# Design review: a nanobody against a TIGR02391 family protein

The surface covered by this nanobody (VHH) was a mostly helical patch of a TIGR02391 family protein. It brought together helical segments from near both ends of the chain, another from between them, and several neighboring loops.

Target sequence: MLPKALLHPVIVEKALVSFTRGEYDTAVFQAFKQVEIAVREAGGYSDKDFGMPLARKAFDPKKGPLSDMDIPEGEREGLQSLVAGALGSYKNPHSHRSVTIEDPTDAVEMIMLASHILRIVDSRLSKDVGTSPASTI

Starting nanobody: QLQLQESGPGLVKPSETLSLTCTVSGGSDSISNGGWGWIRQPPGKGLEWIGHIYGWGNTYYEPSLENRVTISVDTSKNQFSLKLSSVTAADTAVYYCARILFSGEVVHRGQGTLVTVSS

A model of the two together, with the target as the first chain:
């Protein structure tokens, strides 16, 4: 059900076991916890930076270290909102409302979103390498 | 365009510490953002991951090396370093510093420097 071969390796390492045990809310939380850690570390931030404010500054369309200046500003703003909203919605094990994920399809969709965001973070680290001398050979 | 340059002694005596520095230049990166590491290629063998460093100095090491290896960052010099203690002939290799993604993929590396462990 969960397509292991398509998942970011960090998601496989941190969330797959919980998912296969039917612990879907734990699996989703772990997946988005890893998104938050990746955004923090890739952006050069400290453990004092977390949650939606972290995502907003990391993907700030004007100066965010994870924002891709080669794409239009509206799309950069959209991605900023997507990542901030994902952390706000899915990395919250102690929210004031009790939410249990019982449907494995819902968990798969959320985990695939986390995996996709992790790949975006990696693509931003890859892009800041720039044009390498080897690519001109 | 990111450039990585290894520096350090090419010859290290057994039981001593191998010490290498990688200088990061070019590109738009601050070295303080994550994903910097070391890999090596022993003679006649494939590439081996040694470890890497992220963010505020979080480090991840190959388990078989973790009690001998230290990776650190000097942001004021835009450098990161490798120290591998108690070396033996098995540690003879070409050592590369690298830009490493969270997926583990190496997206850029230096030209490499040969380190020989010999009496």
């Amino acid at each position: 059900m969960l397509p292991k071969a398509l998942l970011h390796p960090v998601i496989v390492e941190k969330a797959l076991v919980s998912f296969t045990r039917g612990e879907y809310d734990t699996a989703v939380f772990q997946a988005f916890k890893q998104v938050e850690i990746a955004v923090r570390e890739a952006g050069g931030y400290s453990d004092k930076d977390f949650g939606m404010p972290l995502a907003r500054k990391a993907f700030d369309p004007k100066k965010g270290p994870l924002s891709d200046m080669d794409i239009p500003e509206g799309e950069r703003e959209g991605l900023q909102s997507l990542v901030a909203g994902a952390l706000g919605s899915y990395k919250n094990p102690h929210s004031h409302r009790s939410v249990t994920i019982e449907d494995p399809t819902d968990a798969v969709e959320m985990i695939m979103l986390a995996s996709h965001i992790l790949r975006i973070v990696d693509s931003r680290l890859s892009k800041d390498v720039g044009t390498s001398p080897a690519s001109t050979i | 365009q990111l450039q990585l340059q290894e520096s350090g002694p090419g010859l290290v005596k057994p039981s001593e510490t191998l010490s290498l520095t990688c200088t990061v230049s070019g590109g738009s990166d601050s070295i303080s953002n994550g994903g910097w590491g070391w890999i090596r290629q022993p003679p006649g063998k494939g590439l081996e991951w040694i470890g890497h460093i992220y963010g505020w100095g979080n480090t991840y090491y190959e388990p078989s090396l973790e009690n001998r290896v230290t990776i650190s960052v000097d942001t004021s010099k835009n450098q990161f370093s490798l120290k591998l203690s108690s070396v033996t002939a098995a540690d003879t290799a070409v050592y590369y510093c690298a830009r490493i993604l969270f997926s583990g993929e190496v997206v850029h590396r230096g030209q490499g420097t040969l380190v020989t462990v010999s009496s």

The structures and all effects on binding described here were computed predictions, not measurements. Each step was compared with the working design, the best variant up to that point, beginning with a nanobody that could not be placed reliably on the target. Numbering runs sequentially along each chain, without an antibody scheme.

## 1. Gly34 to Ile

Mutating Gly34 to Ile, in the binder's CDR1 loop, reduced predicted binding. Neither version had a dependable pose, so contacts could not explain why the branched side chain fared worse. The starting nanobody remained the working design.

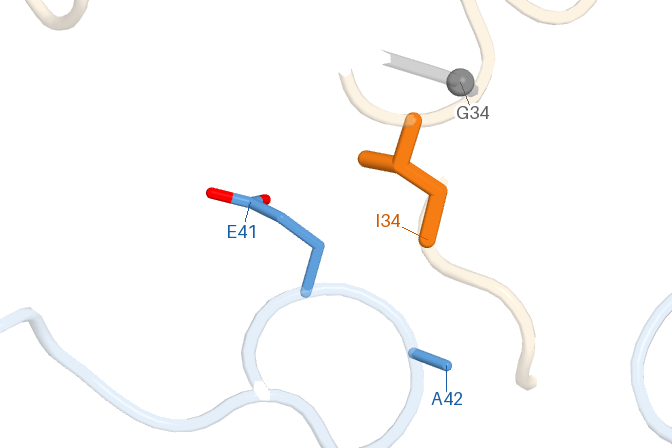
Gly34 to Ile near target Glu41 and Ala42, with the old residue in gray, the new in orange and the target's in blue. Here and below, any dashes link polar atoms that lie close in one sampled model; the text goes by what most predictions agree on, which may be fewer bonds.

## 2. Asp29 to Gly

Predicted affinity after Asp29 to Gly, in CDR1, stood above that of the working design, and the mutation was kept. The binder now took a defined pose, although Gly29 made no consistent contact with the target. Removing a negative charge near target Asp128 may have helped, as may a more flexible loop.

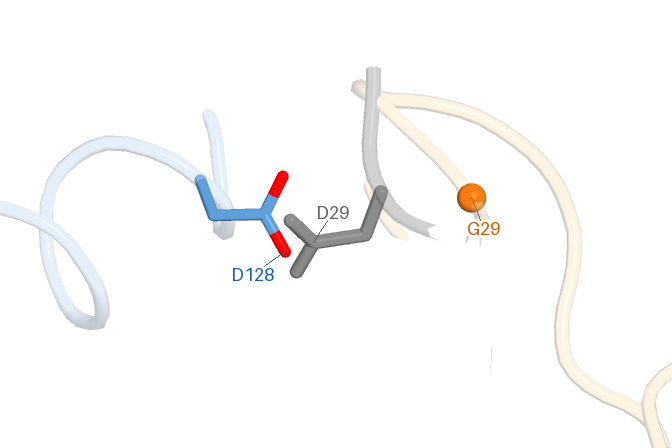
Asp29 to Gly, shown with target Asp128.

## 3. Val107 to Asp

Val107 to Asp, in CDR3, made for a far worse predicted binder and was dropped. Valine had rested against target Val129 and Ala134, whereas the variant had no reliable placement. A carboxylate is costly to strip of water, and these nonpolar partners probably offered nothing in return.

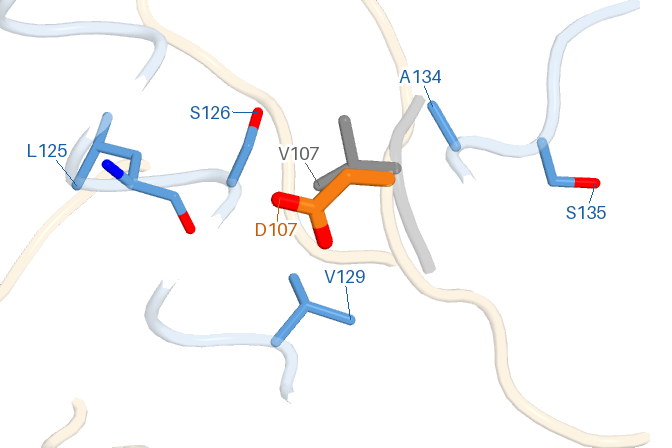
Val107 to Asp overlaid on the earlier pose, with target Leu125, Val129 and Ala134.

## 4. Trp56 to Thr and His108 to Leu

Following Trp56 to Thr in CDR2 and His108 to Leu in CDR3, the complex was predicted to be more stable, and both were carried forward. Tryptophan had hydrogen-bonded to the backbone of target Gly44 and Tyr45 and touched Ser46. The smaller threonine lay against target Glu41 instead, while leucine, like histidine before it, met target Val129.

Elsewhere, binder Gln1 and Leu2 gained contact with target Gly130 and Asp128, respectively, and binder Asn33 gained a hydrogen bond to the backbone of target Ala42. The benefit could not be assigned to either mutation alone.

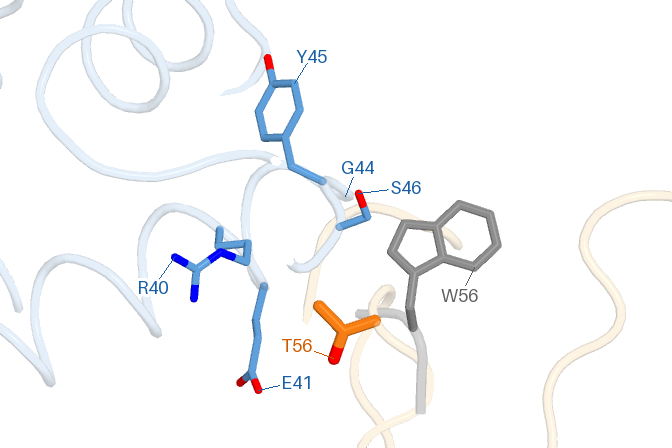
Trp56 to Thr among target Glu41, Gly44, Tyr45 and Ser46.

## 5. Ser103 to Tyr

Ser103 to Tyr, in CDR3, gave a large loss of predicted affinity and was not kept. Serine had fitted against target His8 and Pro9 while its backbone hydrogen-bonded to target Asp122. Tyrosine touched target Val10 instead. Binder Phe102 traded target Ala42 for Val10, and binder Asn33 lost its bonds to the backbone of target Ala42 and Gly43. The ring was probably too large for the site and displaced the binder.

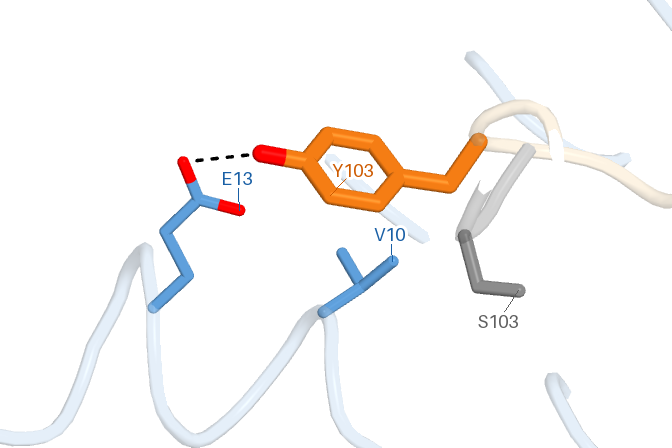
Ser103 to Tyr in the new pose with the old binder overlaid, beside target Val10 and Glu13.

## 6. Thr56 to Ser

In silico, Thr56 to Ser in CDR2 raised affinity for the target, and serine joined the working design. Threonine had only leaned on target Glu41, whereas serine hydrogen-bonded to it. Losing the methyl group plausibly let the hydroxyl turn toward the carboxylate.

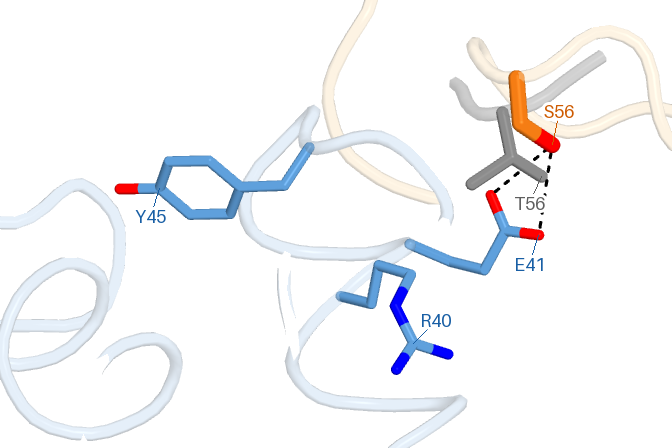
Thr56 to Ser with target Arg40, Glu41 and Tyr45.

## 7. Leu108 to Ile

The Leu108 to Ile variant, in CDR3, reduced predicted binding, so leucine stayed. Both isomers contacted target Val129, but binder Phe102 lost its contact with target Ala42. Branching closer to the backbone may have nudged the rest of CDR3 out of position.

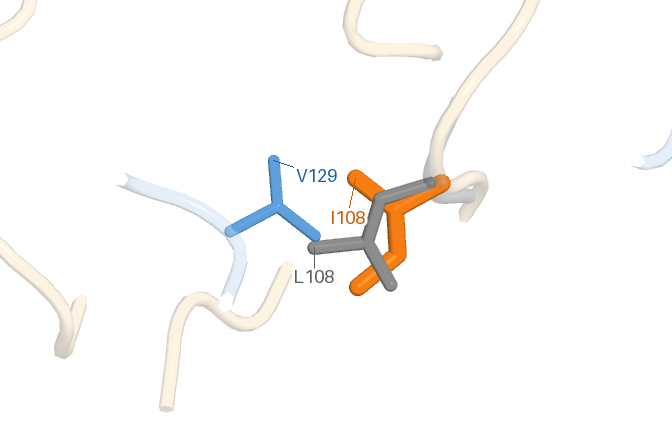
Leu108 to Ile beside target Val129.

## 8. Phe102 to Asn

Computed affinity after Phe102 to Asn, in CDR3, fell far below that of the working design, which retained phenylalanine. The ring had nestled among target Ala38, Glu41, Ala42, Val121, Asp122 and Leu125, spanning two helices. Asparagine kept the backbone hydrogen bond to target Asp122 and added one from its side chain, but reached none of the other residues. The extra polar bond apparently could not replace so much buried nonpolar surface.

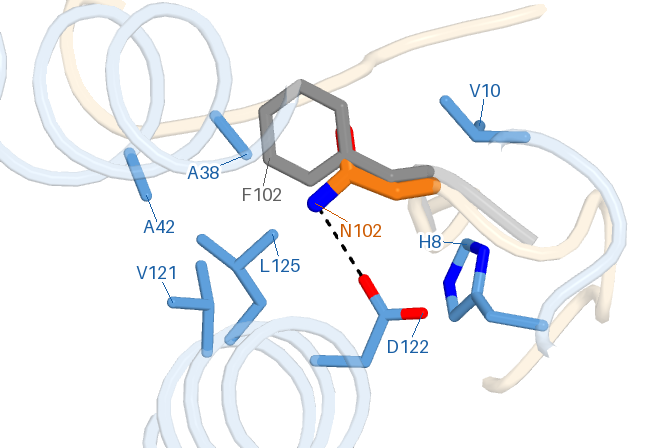
Phe102 to Asn among target Ala38, Ala42, Val121, Asp122 and Leu125.

## 9. Gly34 to Phe and Ser103 to Thr

Together, Gly34 to Phe in CDR1 and Ser103 to Thr in CDR3 made for a much poorer predicted binder, and both were discarded. Glycine had shared a backbone-to-backbone hydrogen bond with target Glu41, and serine had engaged target His8, Pro9 and Asp122. The variant had no trustworthy pose. Added bulk at either close-fitting site could have been responsible.

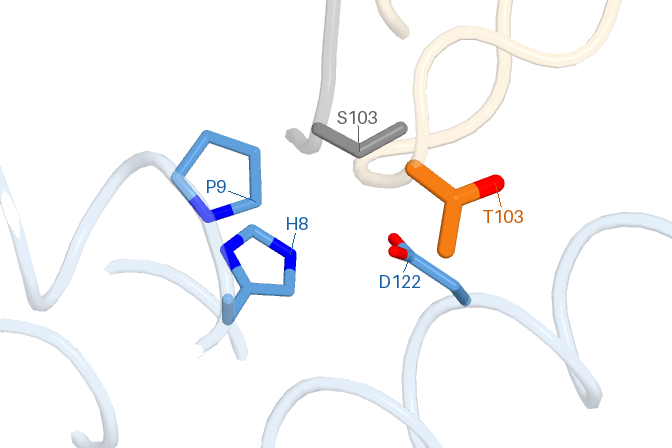
Ser103 to Thr with target His8, Pro9 and Asp122.

## 10. Ser32 to Gln

Following Ser32 to Gln in CDR1, the modelled complex was about equally stable, and serine was retained. Both residues only grazed target Glu41 and Gly44, which suggested room for a longer polar side chain but little for it to do.

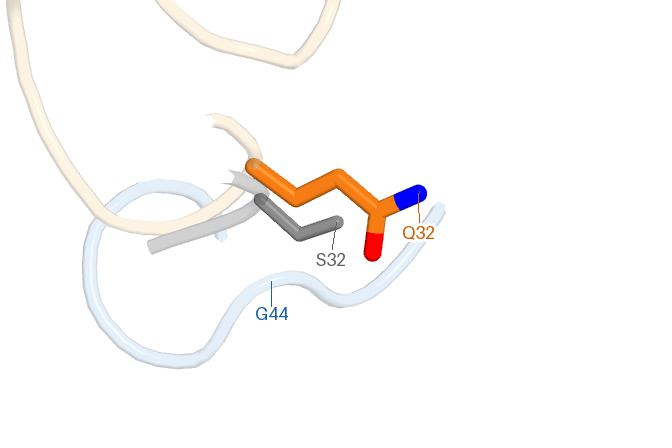
Ser32 to Gln near target Gly44.

## 11. Ser32 to Phe

Ser32 to Phe brought a loss of predicted affinity and was set aside. The ring had the same marginal contact with target Glu41 and Gly44, but its CDR1 neighbors let go. Binder Asn33 lost its hydrogen bonds to target Ala42 and Gly43, and binder Gly34 its bond to target Glu41. A rigid aromatic group may have disturbed the loop where flexible glutamine had not.

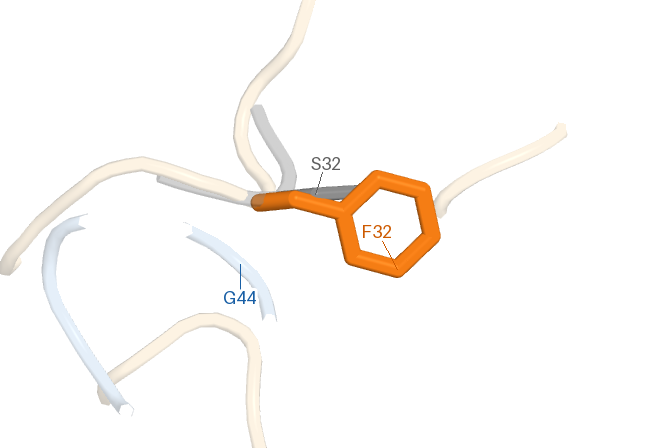
Ser32 to Phe near target Gly44.

## 12. Tyr54 to His

Tyr54 to His, in CDR2, was predicted to lower affinity sharply and was not adopted. Tyrosine had lain against target Glu41, which the smaller histidine scarcely reached. Binder Gly34 and Asn58 both lost hydrogen bonds to that glutamate, and binder Asn33 lost its bond to target Gly43. The larger ring probably held the glutamate in place for its other partners.

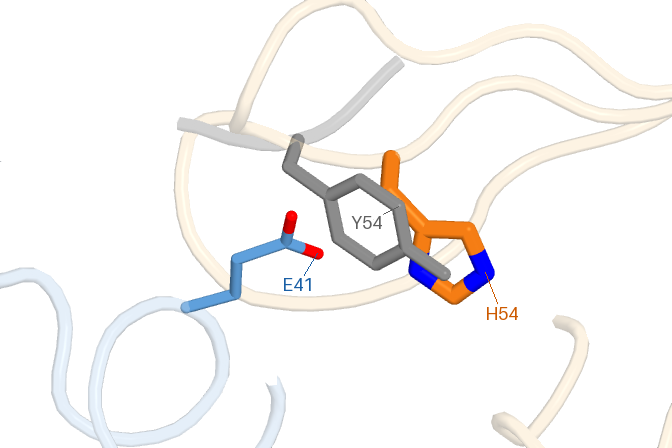
Tyr54 to His beside target Glu41.

## 13. Gly34 to Ala

Changing Gly34 to Ala in CDR1 greatly reduced predicted binding, so glycine stayed. Alanine lost the backbone bond to target Glu41 and found no lasting contact of its own. Binder Asn33 released target Ala42 and Gly43, and binder Ser28 lost a hydrogen bond to target Asp128. Taken with the isoleucine result, this suggested that the position needed glycine's tiny size or unusual backbone angles.

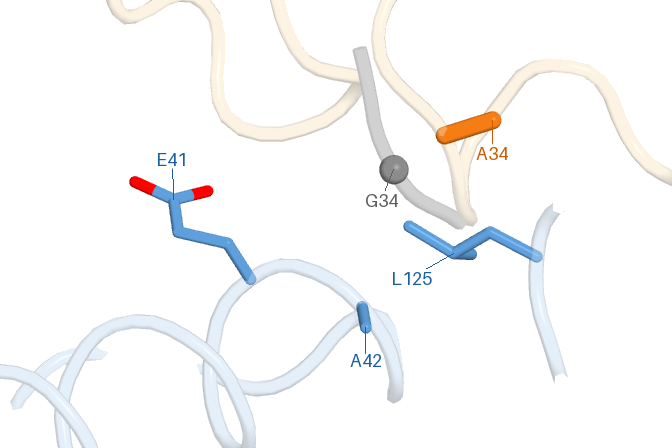
Gly34 to Ala with target Glu41, Ala42 and Leu125.

## 14. Leu108 to Asn

Expected affinity after Leu108 to Asn, in CDR3, stood about level with that of the working design, which kept leucine. Asparagine gave up leucine's contact with target Val129, and binder Val107 lost that partner too. The contacts did not explain why these losses cost so little.

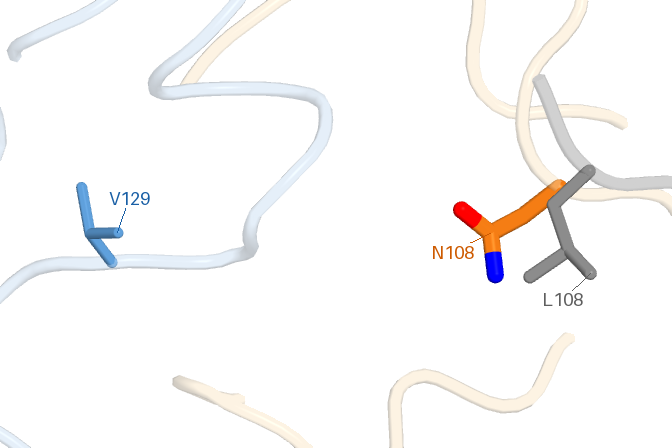
Leu108 to Asn, shown with target Val129.

## 15. Gly29 to Lys

Gly29 to Lys, in CDR1, made for an essentially unchanged binder in the prediction and was not carried forward. Glycine had only brushed target Asp128. Lysine lay against target Pro65 and Asp128 and hydrogen-bonded to the proline's backbone, but binder Ser28 lost its bond to that aspartate. The gains and the loss may have cancelled.

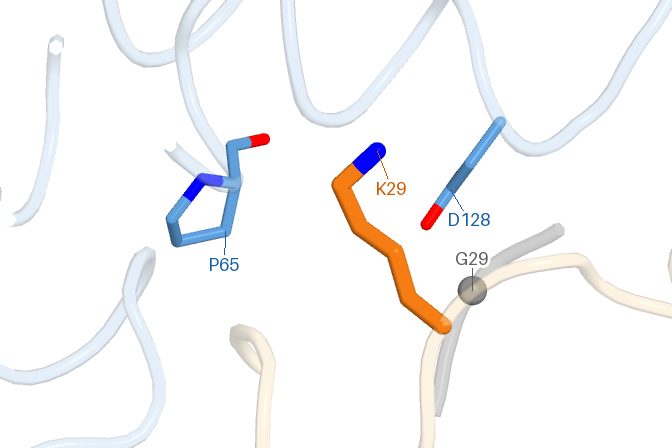
Gly29 to Lys with target Pro65 and Asp128.

## 16. Gly29 to Val

Following Gly29 to Val, the computed complex was far less stable, and glycine again remained. Valine made no persistent target contact, and hydrogen bonds disappeared from binder Ser28 to target Asp128 and from binder Asn33 to target Ala42 and Gly43. Since lysine had been tolerated, the likelier cause was branching next to the backbone rather than size.

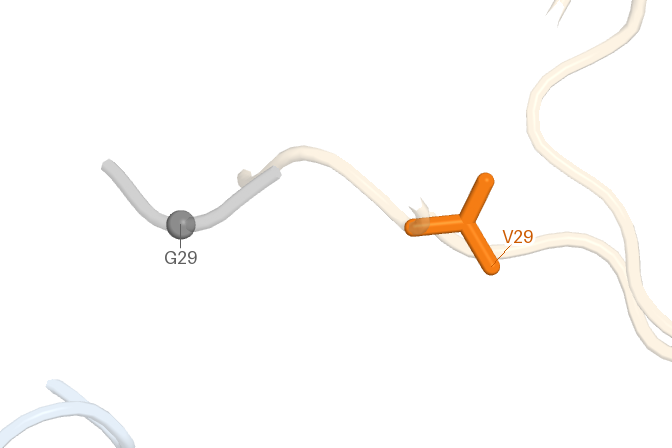
Gly29 to Val in the new pose with the old binder overlaid, and no target residue near enough to draw.

## 17. Leu101 to Gly and Phe102 to Leu

The CDR3 pair Leu101 to Gly and Phe102 to Leu produced a large loss of predicted affinity, and neither was kept. Glycine gave up leucine's packing against target Asp122 and Leu125. Binder Leu102 retained much of the ring's site and reached target His8, but no longer met target Glu41 or Ala42.

Binder Leu47 gained contact with target Ile137, while binder Glu105 came close to the like-charged target Asp122. Binder Asn33, Arg99 and Ser103 lost their links to target Ala42, Leu125 and His8, respectively. A thinner hydrophobic core was a plausible cause, though the two mutations' shares could not be separated.

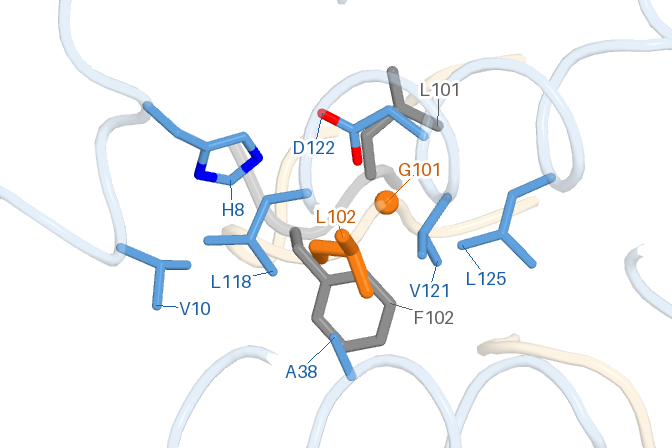
Leu101 to Gly and Phe102 to Leu among target His8, Ala38, Val121, Asp122 and Leu125.

## 18. Asn33 to Arg

In silico, Asn33 to Arg in CDR1 raised affinity, and it entered the working design. Asparagine had hydrogen-bonded to the backbone of target Ala42 and Gly43. Arginine bonded to the backbone of target Ala42 and Pro65, lay against both and Gly43, and formed a salt bridge with target Asp128. Its length and positive charge probably suited this gap lined by carbonyls and a carboxylate.

Binder Leu2 also gained a backbone-to-backbone bond with target Val129, and binder Leu101 reached target Ser126. In exchange, binder Ser28 lost its bond to target Asp128, and binder Arg99 its contact with target Leu125.

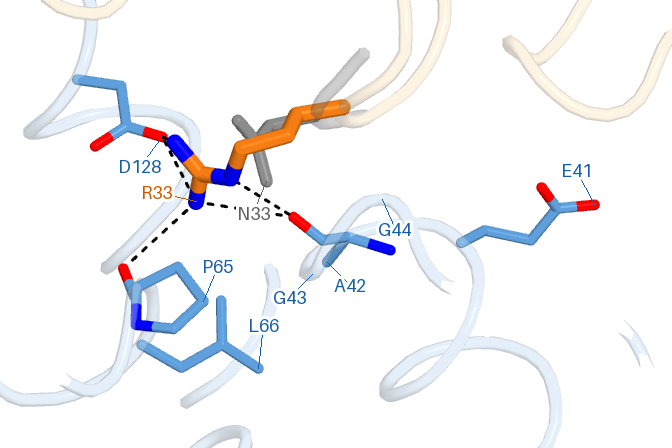
Asn33 to Arg among target Ala42, Gly43, Pro65 and Asp128.

## The best design and what the target favored

The variant from step 18 was the best overall, with a confidently modelled interface and predicted binding far better than the start's. Its net mutations were Asp29 to Gly, Asn33 to Arg, Trp56 to Ser and His108 to Leu.

Final nanobody: QLQLQESGPGLVKPSETLSLTCTVSGGSGSISRGGWGWIRQPPGKGLEWIGHIYGSGNTYYEPSLENRVTISVDTSKNQFSLKLSSVTAADTAVYYCARILFSGEVVLRGQGTLVTVSS

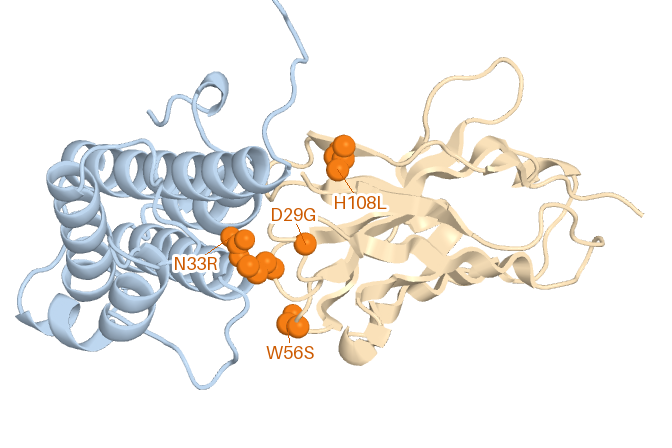
The whole final complex, with the target pale blue, the binder pale orange and side chains that differ from the start as orange spheres.

The predictions favored a hydrophobic center in CDR3, with binder Phe102 spanning the target helices that carry Ala38 and Leu125, and binder Leu101 alongside. They also favored a small Ser103, which like Phe102 bonded through its backbone to target Asp122, and a nonpolar Val107 facing target Val129.

Around that center, two target acids organized the polar contacts. Target Glu41 was best served by the binder's Gly34 backbone, Tyr54 ring and short hydrogen-bonding side chains at Ser56 and Asn58. Target Asp128 paired with the positive charges of binder Arg33 and Arg99.

Binder positions 29, 32 and 108 had some latitude, accepting lysine, glutamine and asparagine, respectively. The predictions disfavored aspartate at binder positions 29 and 107, branching next to the backbone at 29 and 108, aromatic bulk at 32 and 103, smaller replacements for the rings at 54 and 102, and every side chain tried in place of Gly34.